# Reading a minibinder's interface with a Fic family protein

A proline sits in a loop of the target, its rigid ring beside the hydrophobic side chains of a helix. The target is a Fic family protein from Hyphomicrobiales, and its designed partner is an 88-residue minibinder.

Target sequence: MMFDDNWDLINGEAAHKIEHLNATNVVNLLEAVIIFYLEHIRLGRPASPPDPSVLREFHRAGTILLLASPGIYRREEVCVGNRATGVIVHQPPPWAEVEGHVETLFRELSEIWTIGDALDAAAYALWRINWVHPFKNGNGRTARAFAYTCLCAKLAVVLPGAPTVIDQIMATRERLGACLKQGDDTFAASGKADLSAMKAYLFELLQIQIASLDEPEQT

Starting binder: RRRRDFEDAVEFIDLFRDNIRDRRALRFLVRYLSEILDGDPEDDLSDDQRRKLKRILKAAIMRLVGNEEGDDDDAVEELKEAMDEFLS

Folding the sequences together gives this model.
């Protein structure tokens, strides 16, 4: 049983400091991806989502010096749950199936990129990455960064305002959990996830982020 | 940088009003406003003009995010109101 707070190389206070600094790397990567998409749209190139190498690079940037294998898919079983109670809320697929599930993820994301809106893409990425849980640890931060990148990249905008959608997710994790559960349960029941709650949740958070533009600067 | 930032914004937004449902025009509006609002505070826009442009940018982003099937009439109406306020 593996929860998301065990690092391979270092733990404790030093690990927390490294995590904080790595978060800057993740933000820099996100900005680079957005610039890339703005340029590709300016040049009239075909629209496509970020590819699996971008997903792995978000994980690498966030987990370097913390995990033995940053940016490399897990080769062990993991679970998602409440560490305090030991209750498992999601059992991800066997590690041997991760690559196949990631291939399906990116195929479906490409379909959504064609027929859906930016919130559809972000909601799917956030749910599906968490469902697959492709890494030993750091899946949550990786999923959030990649989903937000999908949102910005499909809009072709660096979204202004604070707190960002990512910041707000961290403050509202119970709602995220409920949205993930809806996706998981409907996927198990029908083979097709209902992400309407996730989409509405992300829309509300985006509204809050953008609404900050109306406020005068205050501390 | 010059007095032209306000005049350029007025001209652009007035032209955009005829294309409010065109998503390419909407993306261009969002990029344009993001650039001028991210610029130097000495860009000749008053605080009130900046507030009005921020309202337009917010409405434009929400319109861009929204579903094209017309269930976001509120977003379109807010964008129209924000543009009307700025142009008035």
């Amino acid at each position: 049983m593996m929860f998301d707070d065990n690092w391979d190389l270092i733990n404790g206070e030093a690990a927390h400091k490294i995590e904080h600094l790595n978060a800057t790397n993740v933000v820099n990567l996100l900005e680079a991806v957005i610039i890339f998409y703005l340029e590709h749209i300016r040049l009239g190139r075909p629209a496509s989502p970020p590819d699996p190498s971008v997903l792995r690079e978000f994980h690498r940037a966030g987990t370097i010096l913390l995990l033995a294998s940053p940016g490399i898919y897990r080769r062990e079983e993991v679970c998602v749950g409440n560490r305090a109670t030991g209750v498992i809320v999601h059992q991800p697929p066997p590690w041997a199936e991760v690559e196949g599930h990631v291939e399906t993820l990116f195929r479906e994301l490409s379909e959504i990129w064609t027929i859906g809106d930016a919130l559809d893409a972000a909601a799917y990425a956030l749910w599906r990455i968490n469902w697959v849980h492709p890494f030993k640890n750091g899946n949550g931060r990786t999923a959030r960064a990649f989903a937000y990148t999908c949102l910005c990249a499909k809009l072709a905008v660096v979204l202004p305002g604070a707190p960002t959608v990512i910041d707000q997710i961290m403050a509202t994790r119970e709602r995220l959990g409920a949205c993930l559960k809806q996706g998981d349960d409907t996927f198990a029941a029908s083979g097709k996830a209902d992400l309407s709650a996730m989409k509405a949740y992300l829309f509300e958070l985006l509204q809050i982020q953008i609404a900050s533009l109306d406020e005068p600067e205050q501390t | 940088r010059r007095r032209r930032d306000f005049e350029d914004a007025v001209e652009f937004i007035d032209l955009f009003r005829d294309n409010i449902r065109d998503r390419r025009a909407l993306r261009f509006l969002v990029r344009y406003l993001s650039e001028i609002l991210d610029g130097d505070p000495e860009d000749d826009l008053s605080d009130d003009q900046r507030r009005k442009l921020k309202r337009i940018l917010k409405a434009a982003i929400m319109r861009l995010v929204g579903n094209e099937e017309g269930d976001d009439d509120d977003a379109v109406e807010e964008l129209k109101e924000a543009m009307d306020e700025f142009l008035s």

That proline is the target's Pro160. The starting binder lays helix 3 against it and against the target's Phe203, Leu206, Ile210 and Leu213, while helix 2 reaches the target's Val157. Every structure and outcome here is a model's prediction, untested by experiment. All mutations are in the binder, and each variant is built on and compared with the current lead, initially the starting design.

## Helices 2 and 3 of the binder

Is R27L/R31L/L57F/V65I predicted to bind more tightly or more loosely than the starting design?

Result: Much more loosely. In helix 2, Arg27 grazes the target's Lys154 and Leu155, and Arg31 rests on its Leu38. In helix 3, Leu57 meets the target's Leu213, and Val65 nestles among its Leu119, Leu155, Phe203 and Leu206. The variant has no reliable pose. Larger side chains at 57 and 65 may crowd the interface, but no mutation is isolated.

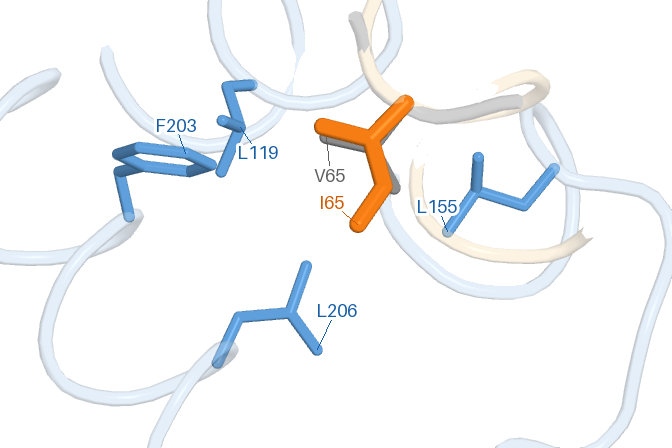
V65I beside the target's Leu119, Leu155, Phe203 and Leu206, with the old side chain gray, the new one orange and target residues blue. These views use one predicted model apiece and draw its polar contacts as dashes; the discussion ignores those that don't recur across predictions.

What binding outcome should we expect from R21Y/V30I/K54R?

Result: Likely improved, and this becomes the current lead. Loop position 21 stays off the target. Ile30 keeps valine's contact with the target's Val157, offering slightly more nonpolar surface. In helix 3, Lys54 lies against the target's Leu213, whereas Arg54 only brushes Leu213 and Pro216. These small differences do not clearly explain the gain.

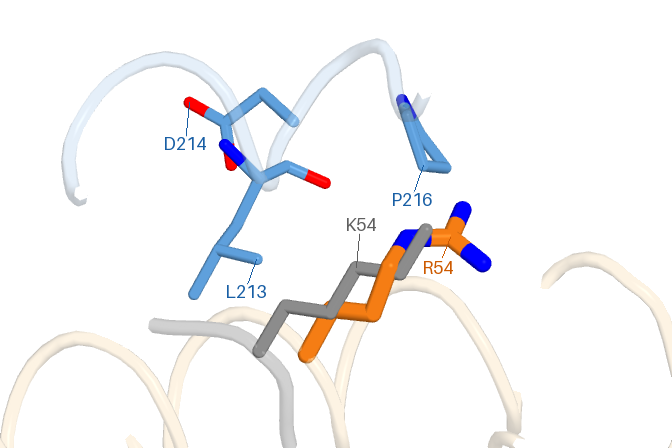
K54R with the target's Leu213, Asp214 and Pro216.

True or false: are I56T/M62Q/E68D and the current lead predicted to bind about equally?

Result: False; the variant is predicted to bind worse. All these positions lie in helix 3, but only 62 holds a contact. Met62 covers the target's Phe203, Gln207 and Ile210. Glutamine keeps Ile210 and hydrogen-bonds to Gln207, but leaves Phe203. That trade might cost something, as might placing a polar threonine at 56.

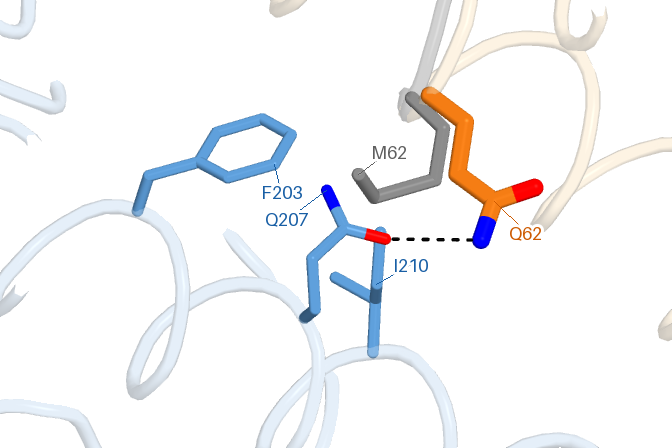
M62Q with the target's Phe203, Gln207 and Ile210.

Could we order I30F/N67K without expecting to lose binding?

Result: No, predicted binding drops. Phe30 reaches beyond the target's Val157 to Leu159 and Pro160, and Lys67 in helix 3, like the asparagine it replaces, only skims the region of the target's Asp117. However, the binder shifts: Ile61 loses the target's Pro160, and Leu64 loses its Leu155. The bulky ring plausibly gains its contacts by displacing helix 3.

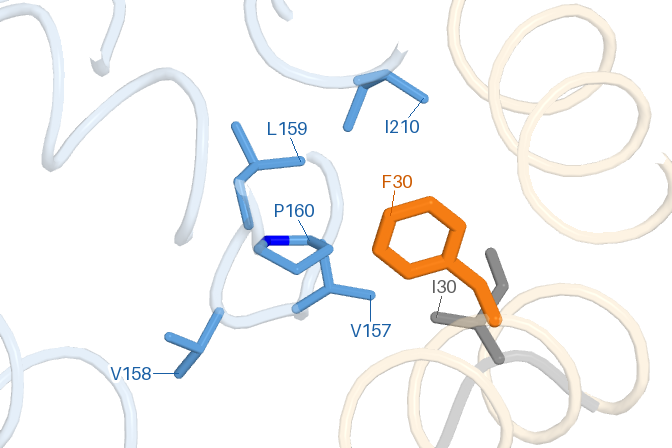
I30F with the target's Val157, Val158, Leu159, Pro160 and Ile210.

## Across helices 2, 3 and 4

Would I36F/R63L/D74E strengthen the predicted grip?

Result: No, modelled binding stays roughly where it was. These positions, in helices 2, 3 and 4 respectively, have no lasting target contact before or after. Arg54 settles against the target's Leu213, without evident benefit.

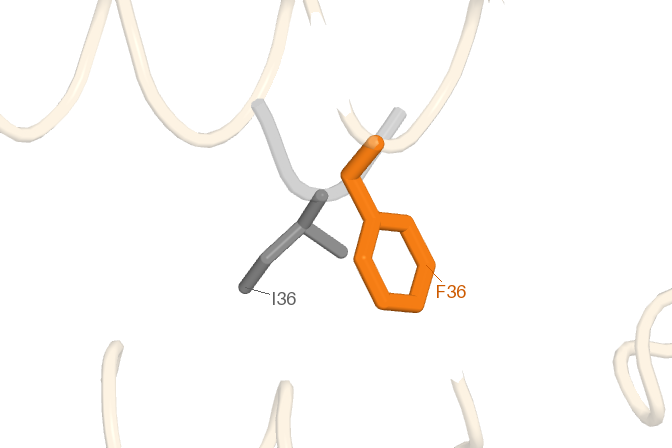
I36F, with no target residue near enough to draw.

Is I61T/M62Q/R63L/M83I predicted to be a better binder than the current lead?

Result: Yes, it is predicted to bind better and takes the lead. The smaller Thr61 keeps isoleucine's contacts with the target's Pro160 and Ile210. Gln62 again exchanges Phe203 for a hydrogen bond to the target's Gln207, while positions 63 and 83 remain off the interface. Binder Ile30 and Leu57 now reach the target's Pro160 and Arg54 reaches its Glu215, although Val65 loses Leu155 and Phe203.

A smaller residue at 61 may let its neighbors close around the proline. Since M62Q appears in both a losing and a winning variant, its own effect is unresolved.

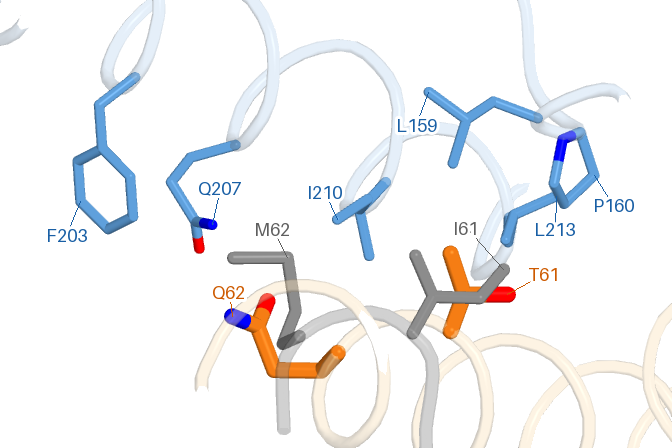
I61T and M62Q with the target's Leu159, Pro160, Phe203, Gln207, Ile210 and Leu213.

## The two ends of helix 3

Should E68D/E69M bind more tightly or more loosely than the current lead?

Result: Much more tightly, by prediction, making it the new lead. Glu69 has no stable partner, but Met69 lies against the target's Leu119 and Phe203, a hydrophobic patch suited to its flexible, nonpolar chain. Glu68 by now touches the target's Asp117. The shorter Asp68 keeps that contact, adds Leu155 and hydrogen-bonds to the backbone of Ala118.

These gains apparently outweigh the like charges of Asp68 and the target's Asp117, as well as Val65 slipping off the target's Ile210. E68D was also in an earlier losing variant, where it made no contact, so it may depend on its surroundings.

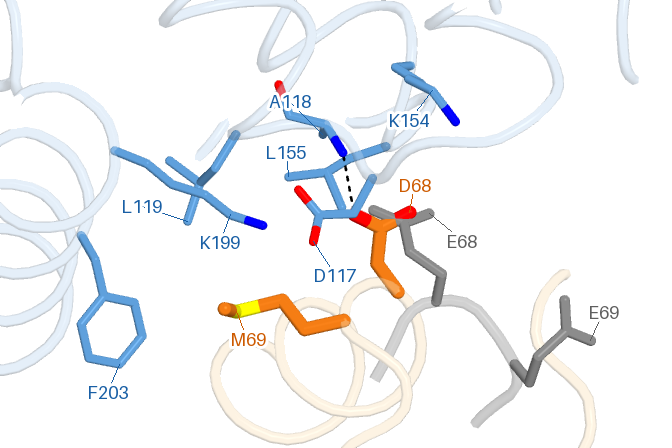
E68D and E69M with the target's Asp117, Ala118, Leu119, Lys154, Leu155 and Phe203.

How is R54I/Q62H expected to fare against the current lead?

Result: Binding is likely to be badly impaired. In the current lead, Arg54 hydrogen-bonds to the backbone of the target's Leu213 and Glu215 and lies along Pro216. Isoleucine cannot donate side-chain hydrogen bonds and retains only the Leu213 packing. His62 keeps the target's Ile210 but loses the bond to Gln207, and binder Lys58 comes off Leu213. The lost polar anchors probably explain the fall.

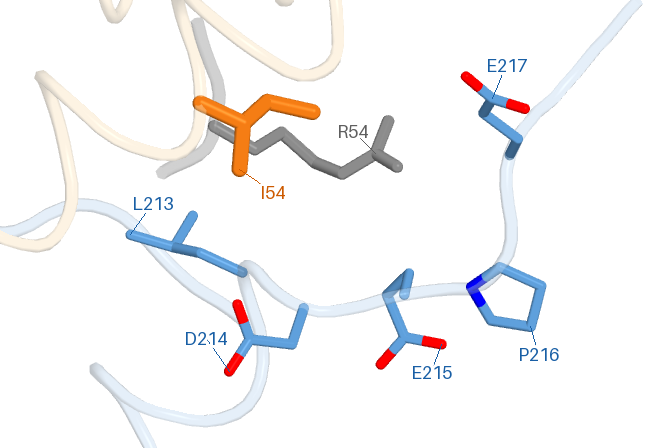
R54I with the target's Leu213, Asp214, Glu215, Pro216 and Glu217.

## Helix 1 and the rim

True or false: should F6R/R31T bind about as well as the current lead?

Result: True, predicted binding is about equal, and the lead is kept. Position 6 in helix 1 stays clear of the target. Arg31 now only grazes the target's Leu38, and threonine brushes Leu38 and Val157, so little seems to be at stake.

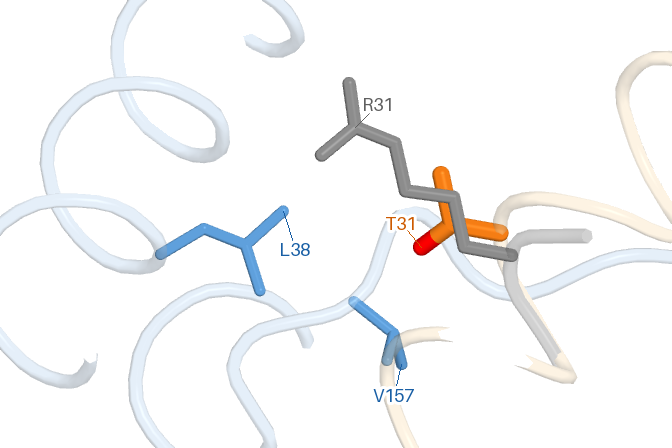
R31T with the target's Leu38 and Val157.

Could we order L15E/D44S and expect to keep binding?

Result: Yes, predicted binding holds steady. Neither position 15 in helix 1 nor loop position 44 engages the target. Binder Arg27 gains contact with the target's Leu38 and Ile41, but the lead does not change.

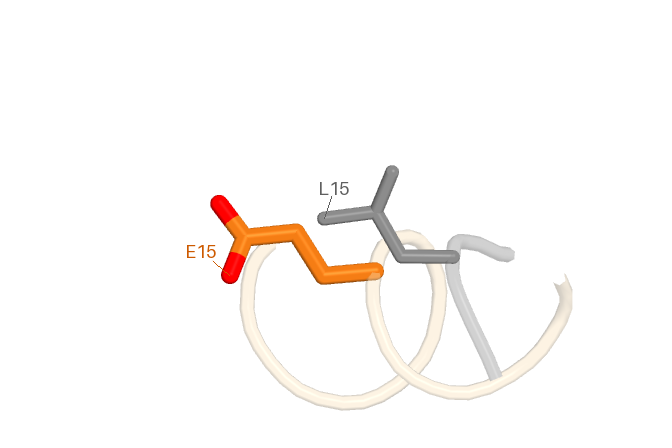
L15E, with no target residue within drawing range.

## Around the target's Leu213

Would R54E/L57W/K58M/D68I strengthen the modelled grip?

Result: No, the modelled grip weakens sharply, and no dependable pose emerges. Glu54 replaces a hydrogen-bond donor with an acid near the target's Asp214 and Glu215. Met58 cannot form lysine's salt bridge to Asp214, and Ile68 cannot make aspartate's bond to the target's Ala118. Tryptophan may also overfill the space Leu57 occupies by the target's Pro160 and Leu213. Any of these could contribute.

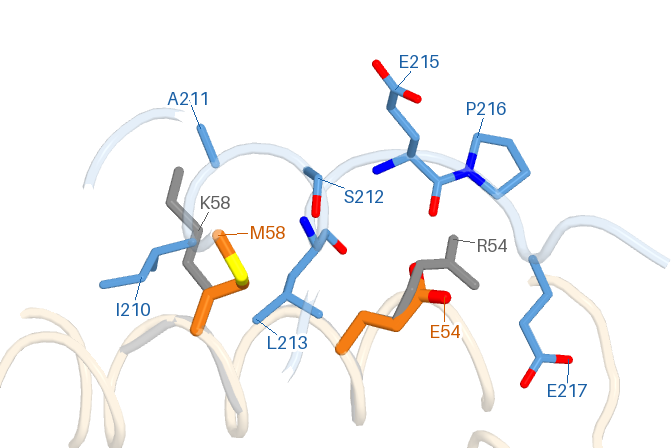
K58M and R54E, laid onto the earlier design's pose, with the target's Ile210, Leu213, Glu215, Pro216 and Glu217.

Is I30L/L37M/D38S/R54Q expected to be the better binder?

Result: No, it is predicted to be far poorer, with no trustworthy placement on the target. In the lead's helix 2, Ile30 contacts the target's Val157 and Pro160, Leu37 skims its Glu217, and Asp38 touches nothing consistently. Glutamine at 54 can donate hydrogen bonds but lacks arginine's reach and charge. That is a plausible cause, though leucine's different branching at 30 could matter too.

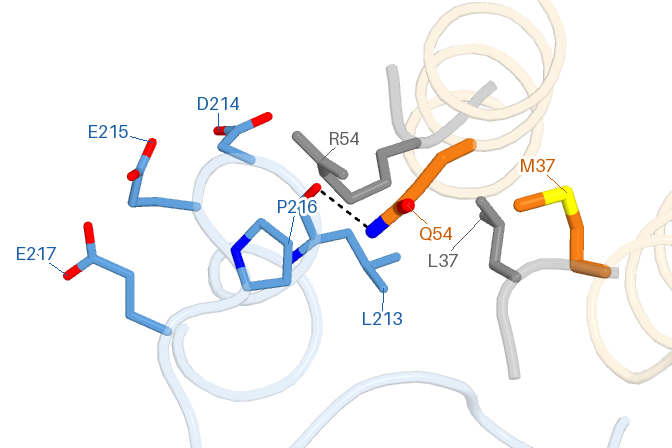
R54Q and L37M with the target's Leu213, Asp214, Glu215, Pro216 and Glu217.

## The binder's periphery

Is D5S/R31T/E85D predicted to be tighter or looser than the current lead?

Result: Neither; predicted affinity is about the same. Positions 5 and 85, in helices 1 and 4, stay away from the target. Thr31 gives up arginine's faint contact with the target's Leu38, again suggesting that Arg31 is dispensable.

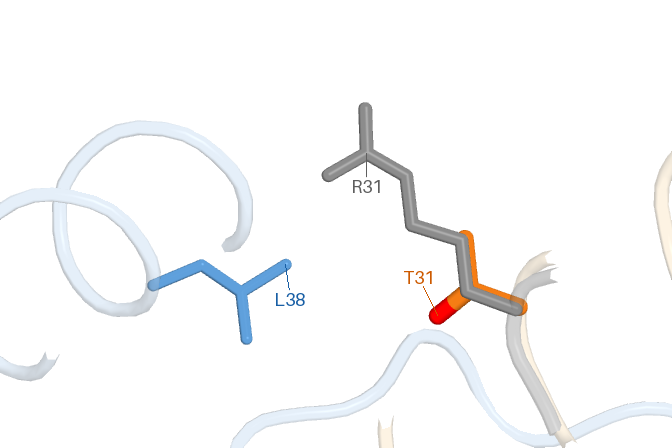
R31T beside the target's Leu38.

## Along the contact face of helix 3

What outcome should we expect from K58H/D68M/M69R?

Result: Binding is likely to be greatly impaired. His58 still lies against the target's Ile210, Leu213 and Asp214, but a hydrogen bond replaces the salt bridge. Met68 touches the target's Leu119 and gives up the Ala118 bond. Arg69 keeps the target's Phe203 but loses Leu119, bringing charge to a nonpolar patch. Binder Val65 regains the target's Ile210, while Leu64 loses its Leu155. Much of the packing survives, which suggests that the chemistry of each pairing matters.

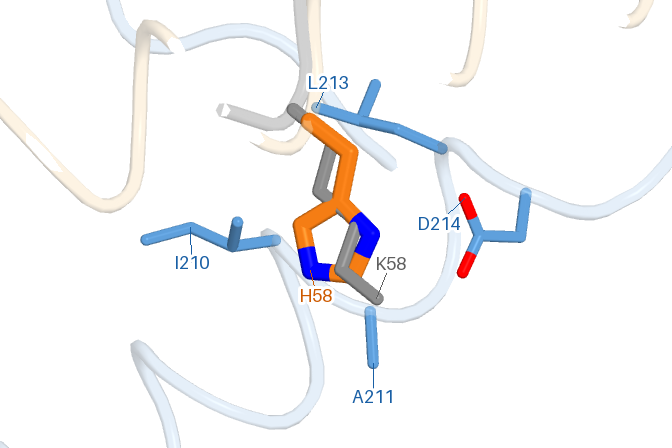
K58H with the target's Ile210, Ala211, Leu213 and Asp214.

True or false: are L57V/T61Y/M69L and the current lead expected to bind about equally?

Result: False; the variant is predicted to bind far worse and has no convincing pose. Tyrosine may be too large for the spot Thr61 fills by the target's Pro160 and Ile210. Valine shortens the side chain touching Pro160 and Leu213, and leucine may not reproduce Met69's fit against Leu119 and Phe203. Their effects cannot be separated.

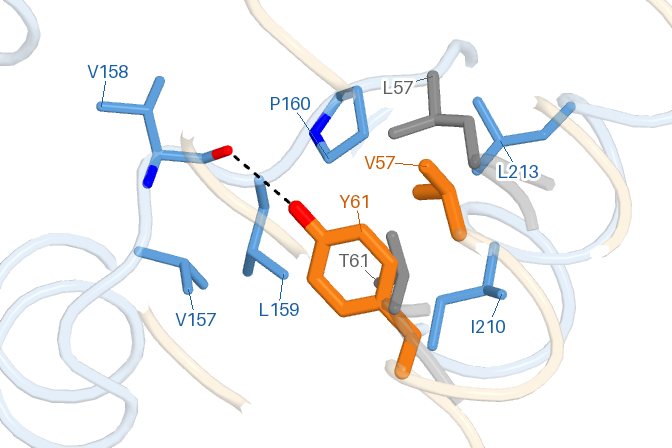
T61Y and L57V with the target's Val157, Leu159, Pro160, Ile210 and Leu213.

Could we order L37Y/R54E/Q62E/L64F without expecting a loss?

Result: No, predicted binding drops steeply, and the pose is uncertain. Glu54 again removes arginine's donors, and Glu62 puts a charge where glutamine bonds to the target's Gln207. Aromatic rings replace Leu64, which rests on the target's Leu155 and Val157, and the marginal Leu37. Every variant that removes Arg54 does much worse, though each also carries other mutations.

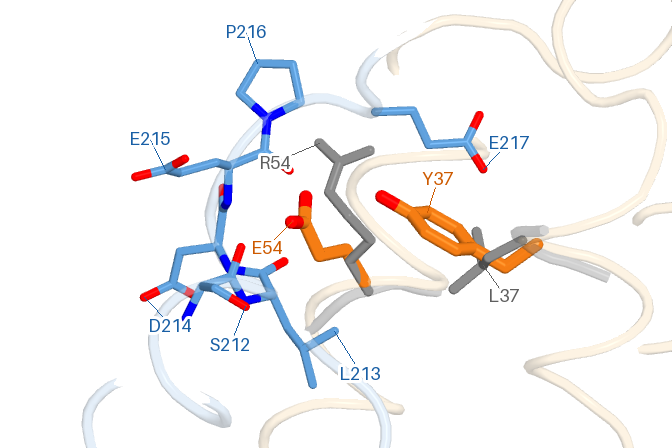
R54E and L37Y, laid onto the earlier design's pose, with the target's Leu213, Asp214, Glu215, Pro216 and Glu217.

## Near the target's Glu217

Would R1M/D5T/R50L/E85D strengthen the predicted grip?

Result: No, predicted binding stays about level. Positions 1, 5 and 85 do not engage the target. Leu50 in helix 3 loses arginine's salt bridge to the target's Glu217. That pair sits at the edge of the site, where exposure to water may make it worth little.

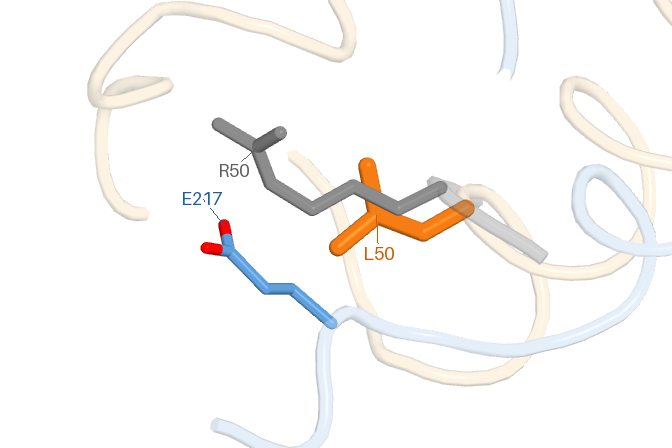
R50L with the target's Glu217.

## What this target wants

The best design carries R21Y/V30I/K54R/I61T/M62Q/R63L/E68D/E69M/M83I. It is predicted to bind far better than the start, with a confidently modelled interface.

Final binder: RRRRDFEDAVEFIDLFRDNIYDRRALRFLIRYLSEILDGDPEDDLSDDQRRKLRRILKAATQLLVGNDMGDDDDAVEELKEAIDEFLS

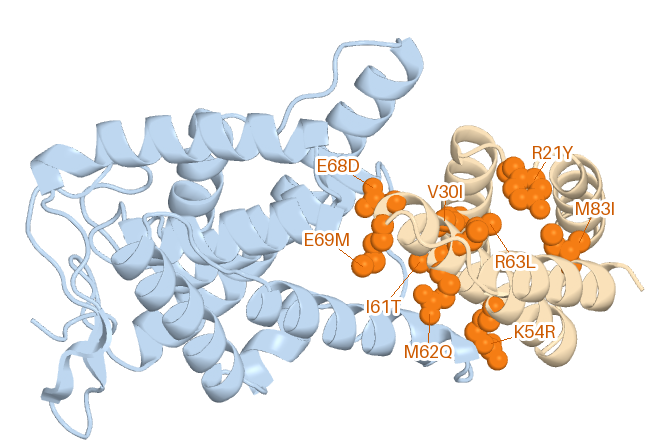
The final complex, with the target pale blue, the binder pale orange and side chains that differ from the start as orange spheres.

The predictions favor an interface carried by binder helix 3. At one end, they favor Arg54 donating hydrogen bonds to the backbone of the target's Leu213 and Glu215, with Lys58 paired to its Asp214. At the other, they favor a short acceptor, Asp68, for the target's Ala118 backbone, and flexible, nonpolar Met69 for its Leu119 and Phe203.

In between, they favor modest side chains: Ile30 from helix 2, Leu57 and Thr61 around the target's Pro160, Leu64 on its Leu155 and Val157, and Val65 on its Leu206. Gln62 supplies a neutral partner for the target's Gln207, though its own benefit is uncertain.

The predictions disfavor variants with aromatic bulk at binder positions 30, 57, 61 or 64, without the positive charge at 54 or 58, or with hydrophobic residues at 68 or arginine at 69. They tolerate the changes tried in helix 1, Thr31 and Leu50. Because the mutations come in groups, these preferences are inferences about combinations.